# Design review: a nanobody against sulfur carrier protein CysO

A helix-borne glutamine stands out in this largely nonpolar site on CysO, a sulfur carrier protein from Chloroflexota, offering a hydrogen-bonding amide beside oily side chains. All structures and binding outcomes here are computed predictions, not measurements.

Target sequence: MAKVRLAPVLRSFAGGSKIVNAQGDTLGALLTNLYQSYPSLKEQIQPEQELSRFVNVYVDDQDVRYLQGLETPVSESATVTLLPAMAGGR

Starting nanobody: QVQLQESGGGLVQAGGSLRLSCAASGRTSGIYWMGWYRQAPGKEREFVATIWGTVIAFYADSVKGRFTISRDNAKNTVYLQMNSLKPEDTAVYYCAAATRDILLSLVGSPESYNYWGQGTQVTVSS

Folding the sequences together gives this model.
Amino acid sequence: MAKVRLAPVLRSFAGGSKIVNAQGDTLGALLTNLYQSYPSLKEQIQPEQELSRFVNVYVDDQDVRYLQGLETPVSESATVTLLPAMAGGR
Amino acid sequence: QVQLQESGGGLVQAGGSLRLSCAASGRTSGIYWMGWYRQAPGKEREFVATIWGTVIAFYADSVKGRFTISRDNAKNTVYLQMNSLKPEDTAVYYCAAATRDILLSLVGSPESYNYWGQGTQVTVSS
């Protein structure tokens, strides 16, 4: 299972956890698996089909918006990091 | 139960500065977000700034670069440093707090905050 690291502001949506585990071969599949355990994270990360503009998602320190987005491959040893999008926040 | 008390409002000339404070009392350990809204006569209450913890802050575009929000958790107090004040900044400034988590997309919505102060008047003369 890949590790999902949560910025402090997101942790209460995952029961207070700093790191949770999720499964999936792509970011999209991994996030769908994550939402099964933590449904309220879906509203933060992906309220519709696309990733929210208020959250940045990284796979092994690379912003997925510059990779393949939800189709970005995720290995079992990967770390997925969720951060608030601080620049231009409204 | 949370009570919020603003202070630091007043009259200032354009280009001047003011620092607002908002002290929280009561069950303050449950406060996740503290922020500032303002309301000018005949207008709707407008988001100014909000902060989670002491680091994660958001600002309305109209105040970015001029206003700075900060928070002292030991004192349960949030501050708004207002620099380069303009007559358009004239309003009643309200402190707001949320004792629940907020979707990041909704930090600017007044409905996200469940406790409000009485307000402090800021008047900027030209």

Numbering runs sequentially along each chain. In the starting design, the first incumbent, the binder's CDR3 hydrogen-bonds to target Gln44 through the backbone of Ile102 and Leu104. Binder Leu103 lies against target Phe13, Glu43 and Gln44. From CDR1 and CDR2, Trp33, Trp52 and Ile56 gather around target Val9.

1. In silico, the affinity of the V55L+L104V candidate falls far below the incumbent's. Binder Val55 has no stable contact to lose, whereas Leu104 rests on target Pro84. A shorter valine may not reach that proline, but the candidate has no reliable placement and either edit could be responsible.

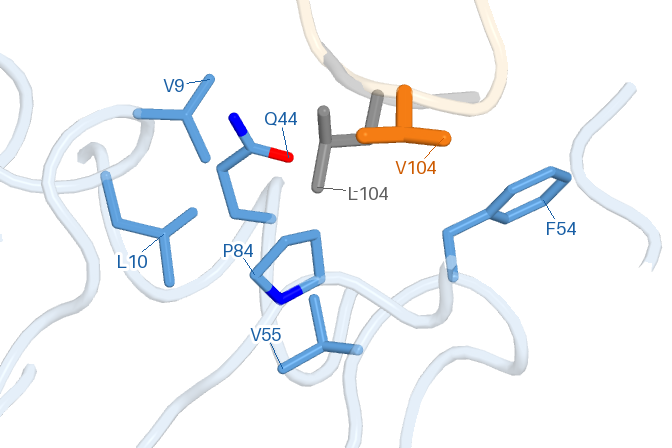
L104V overlaid on the earlier pose, with the old side chain gray, the new one orange and target residues, including Gln44 and Pro84, blue. The close-ups each come from a single predicted structure, whose polar contacts are dashed; only those that persist from model to model count as bonds in the text.

2. The L103K+S105K candidate is a much worse predicted binder than the incumbent. Lysines replace the residues lying against target Phe13 and Phe54, and no dependable complex emerges. Partly burying a charge may cost more than nearby target Glu43 can repay.

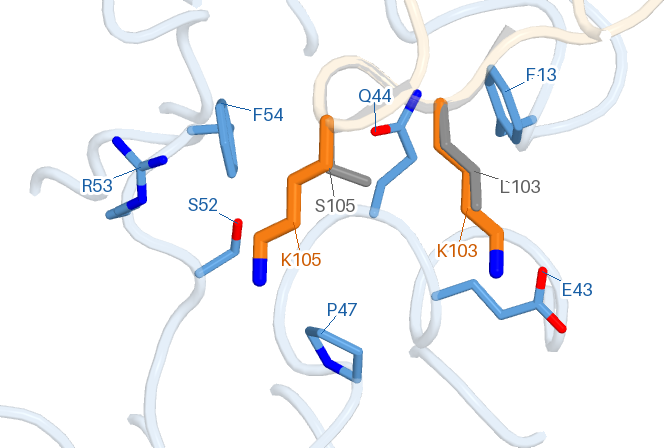
L103K+S105K overlaid on the earlier pose, beside target Phe13, Glu43 and Phe54.

3. Per the model, A57V+S105R probably enhances recognition of the target, and this candidate becomes the incumbent. Binder Arg105 keeps serine's contact with target Phe54 and adds a salt bridge to Glu43, while binder position 57 only grazes target Met86 either way. The charge pair is a plausible explanation, though neither edit is tested alone.

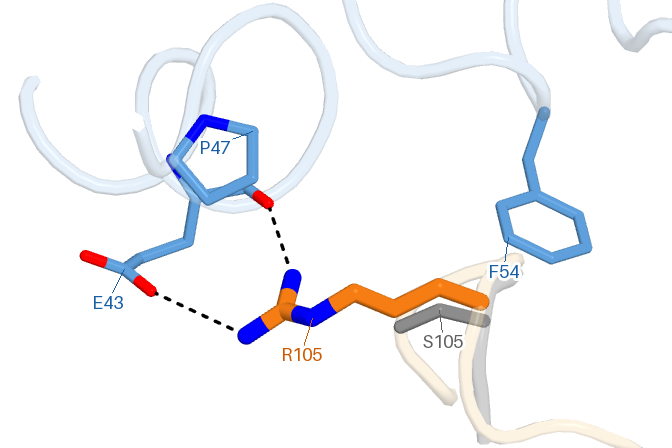
S105R with target Glu43, Pro47 and Phe54.

4. Against the incumbent, I102N+R105L is predicted to make a far poorer binder. The candidate cannot be placed with confidence. Binder Ile102 only skims target Phe13 and Gln44 in the incumbent, while Arg105 pairs with target Glu43. Leucine cannot form that salt bridge, which may account for part of the loss.

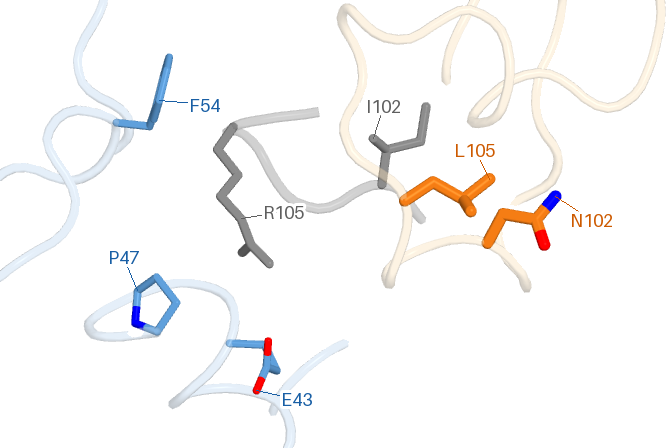
I102N+R105L overlaid on the earlier pose, near target Glu43 and Phe54.

5. For L104Y, predicted affinity is sharply down. Binder Leu104 combines a backbone hydrogen bond to target Gln44 with packing on Pro84, and tyrosine alone is enough to leave the binding mode uncertain. Its rigid, polar-tipped ring probably fits poorly in a space suited to leucine.

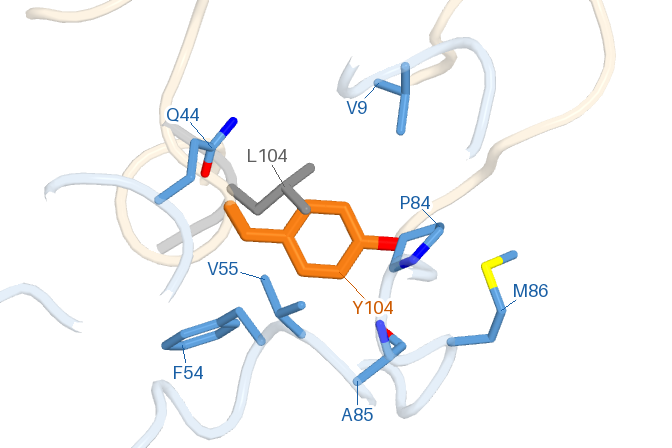
L104Y overlaid on the earlier pose, among target Gln44, Phe54 and Pro84.

6. With F58Y+D101P introduced, computed affinity rises, and both edits carry forward. Binder Phe58 merely brushes target Ala85, whereas Tyr58 settles against Met86 and Gly89. Binder Pro101 trades aspartate's hydrogen bond to target Ser12 for packing and keeps the Phe13 contact. Better coverage of the target loop, a stiffer CDR3, or both could explain the gain.

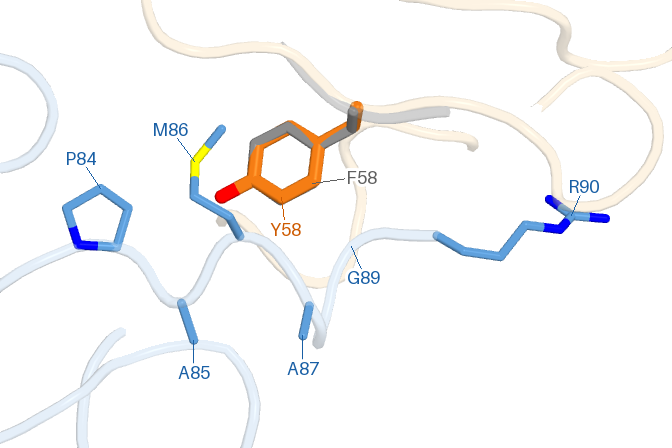
F58Y with target Ala85, Met86 and Gly89.

7. Modelled affinity declines steeply with L103V+V107I. Binder Val103 still meets target Phe13, Glu43 and Gln44, and binder position 107 loses only a glancing contact with target Arg90. These contacts do not explain so large a drop.

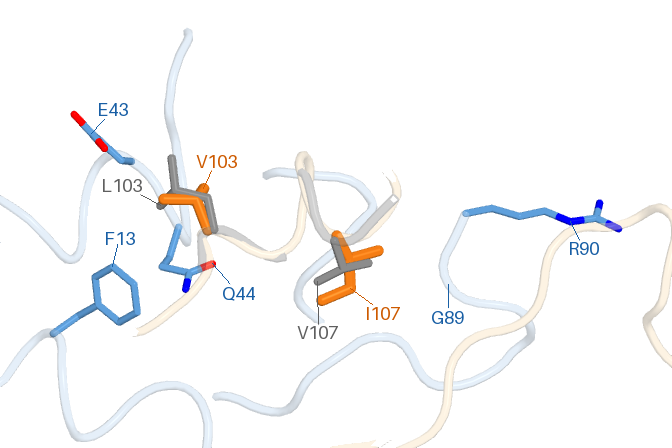
L103V+V107I with target Phe13, Glu43, Gln44 and Arg90.

8. The L103Q candidate is expected to bind far worse than the incumbent. Binder Gln103 stays against target Gln44 but loses Phe13 and Glu43, and a new contact between binder Leu104 and target Leu10 does not compensate. This single edit suggests that the target's aromatic ring needs a nonpolar partner, for which an amide is a poor substitute.

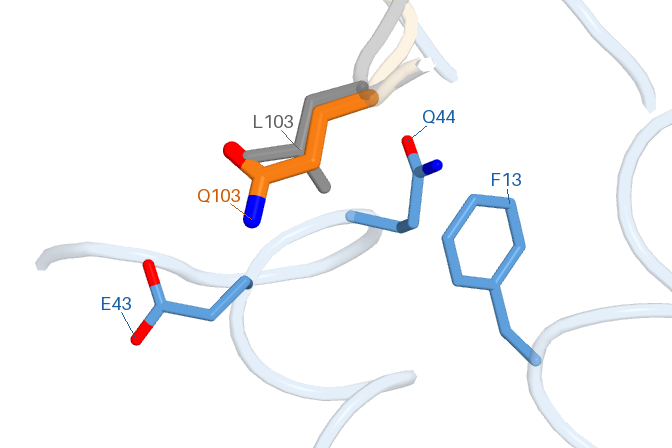
L103Q with target Phe13, Glu43 and Gln44.

9. According to the model, W52Y+R105F probably impairs recognition severely. In the incumbent, Trp52 covers target Pro8 and Val9, and Arg105 engages both the side chain and backbone of target Glu43. The candidate has no trustworthy pose, but a smaller ring at 52 and the missing charge at 105 could each contribute.

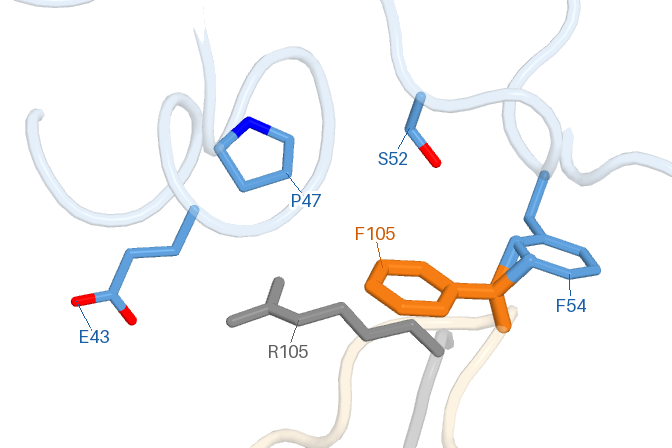
R105F with target Glu43, Pro47 and Phe54.

10. I56V is predicted to give a better binder, which takes over as the incumbent. Binder Ile56 leans on target Val9, whereas Val56 lies against Pro84 and Met86. The gain belongs to this edit alone. Being one carbon smaller may let the side chain settle against that neighbouring nonpolar patch, while the binder's tryptophans still cover target Val9.

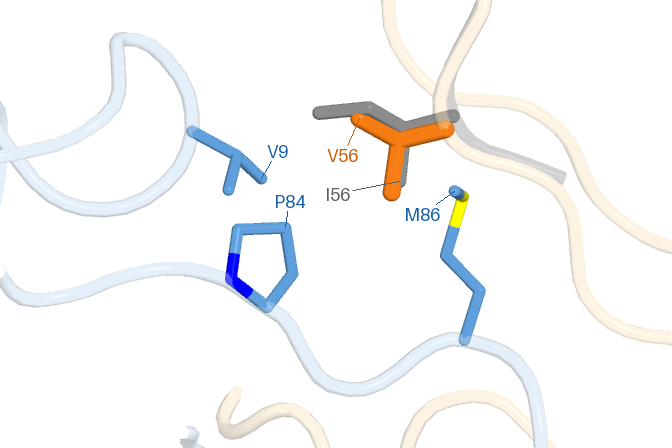
I56V with target Val9, Pro84 and Met86.

11. For V55F, predicted affinity is essentially flat, so the incumbent stays. Either side chain at binder position 55 only brushes target Met86, suggesting that the added ring finds little to bury. Binder Arg105 picks up a contact with target Pro47, to no evident benefit.

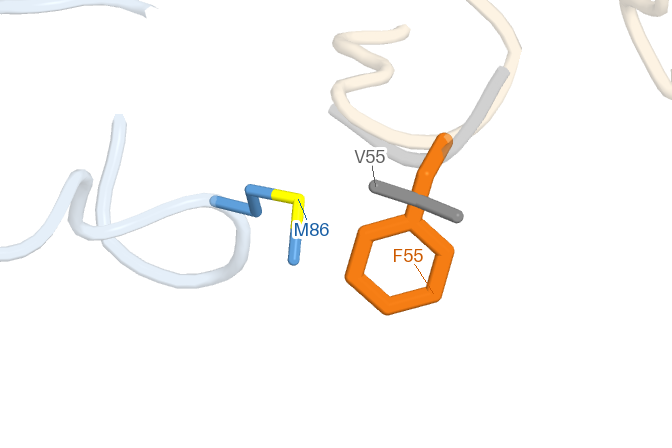
Binder edit V55F beside target Met86.

12. With V55T+Y58A in place, computed affinity falls a long way. Alanine removes the binder ring that rests on target Met86, and the complex is no longer well defined. Binder Val55 is peripheral, making the lost ring the likelier cause, although an effect of threonine cannot be excluded.

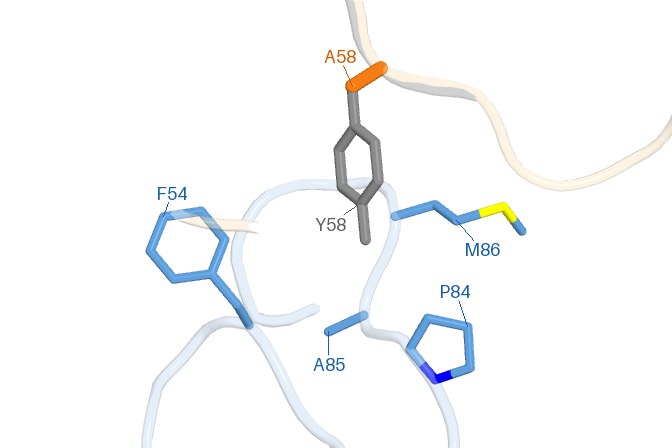
Y58A overlaid on the earlier pose, near target Pro84, Ala85 and Met86.

13. In silico, W52F+L103P leaves affinity far below the incumbent's. No convincing binding mode remains. Phenylalanine offers target Pro8 and Val9 less surface than tryptophan, while proline could distort the CDR3 backbone that bonds to target Gln44. The two effects cannot be separated.

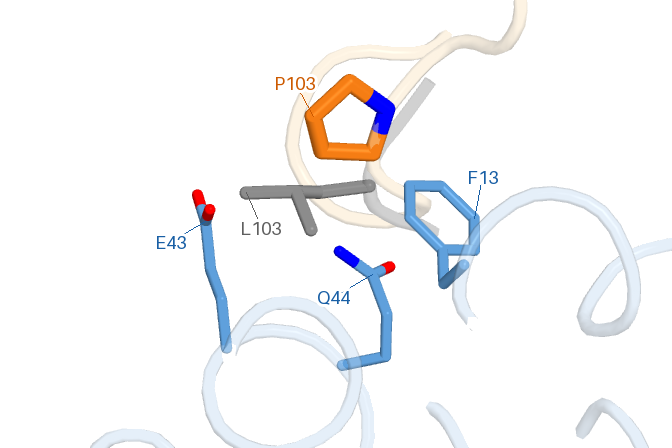
L103P with target Phe13, Glu43 and Gln44.

14. The W52F+L103A candidate is also a much worse predicted binder. Its placement is again uncertain, so proline's backbone constraint is not needed for such a loss. Alanine probably falls short of target Phe13, but the shared W52F edit could be hurting both candidates.

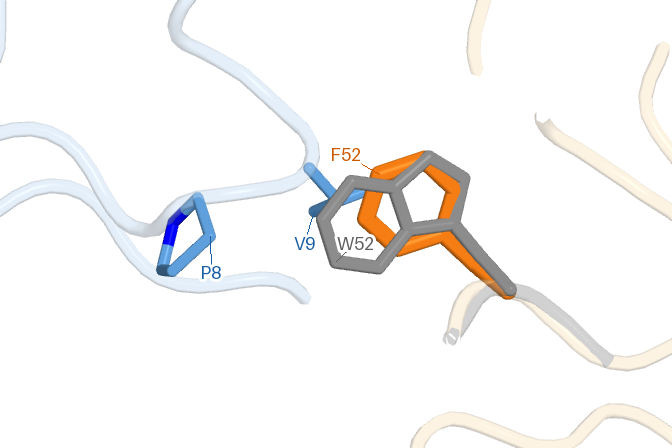
W52F overlaid on the earlier pose, beside target Pro8 and Val9.

15. The model suggests that I102W+L104F greatly impairs recognition. Both original binder residues hydrogen-bond to target Gln44 through their backbone, and Leu104 now nestles against target Phe54 and Pro84. Bulky rings may crowd this segment, consistent with L104Y, though there is no reliable pose to confirm it.

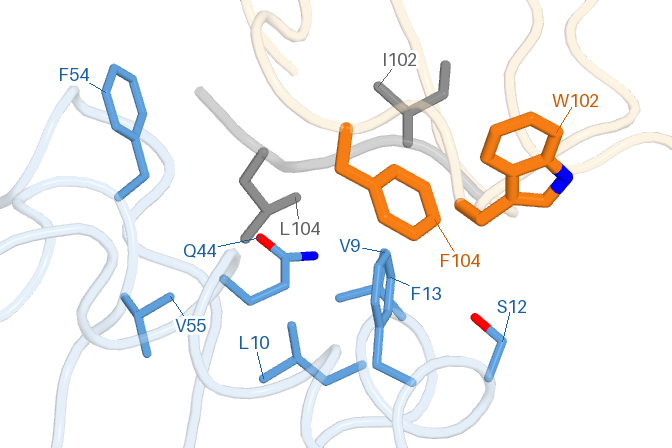
I102W+L104F overlaid on the earlier pose, among target Phe13, Gln44 and Phe54.

16. Compared with the incumbent, W52V+Y58K is predicted to yield a far poorer binder. The pair strips aromatic cover from target Pro8 and Val9 and from Met86, leaving no credible docked arrangement. A small valine and a charged lysine probably replace those broad surfaces poorly, though their separate costs are unknown.

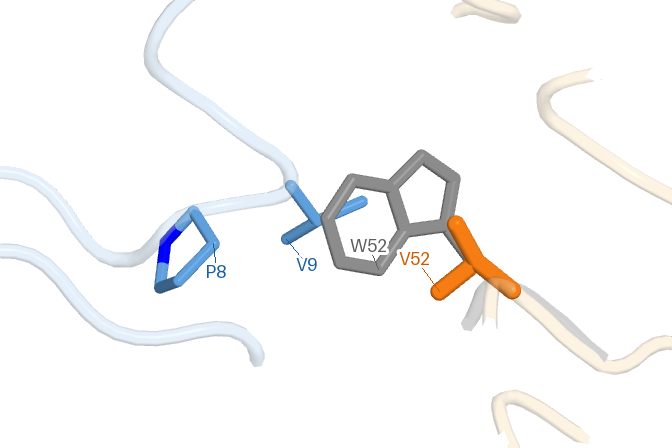
W52V overlaid on the earlier pose, beside target Pro8 and Val9.

The best design overall is candidate 10, carrying I56V+A57V+F58Y+D101P+S105R. It is predicted to bind far better than the start, with a confidently modelled interface.

Final nanobody: QVQLQESGGGLVQAGGSLRLSCAASGRTSGIYWMGWYRQAPGKEREFVATIWGTVVVYYADSVKGRFTISRDNAKNTVYLQMNSLKPEDTAVYYCAAATRPILLRLVGSPESYNYWGQGTQVTVSS

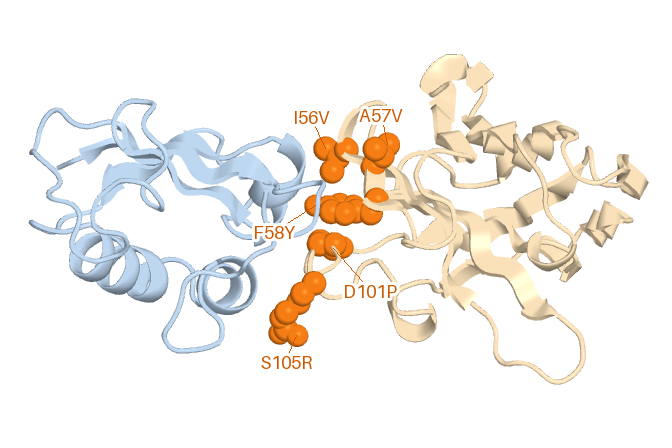
The whole final complex, with the target pale blue, the binder pale orange and side chains that differ from the start as orange spheres.

The predictions favor a binder whose CDR3 presents the backbone of positions 102 and 104 to target Gln44, with leucine at 103 against target Phe13 and leucine at 104 against target Phe54 and Pro84. On either side, they favor proline at 101 over target Ser12 and Phe13, and arginine at 105 to pair with target Glu43, although each arrives with a companion edit.

Outside CDR3, the favored binder keeps Trp33, which is never varied, and Trp52 over target Val9. It meets target Met86 with a compact valine at 56 and an aromatic tyrosine at 58. Extra bulk at binder position 55 brings no predicted gain. The clearest things to avoid are a polar side chain such as glutamine at 103 and a large ring such as tyrosine at 104. Paired edits also argue, less directly, against shrinking binder residues 52, 58 or 103 and against exchanging Arg105 for a nonpolar residue.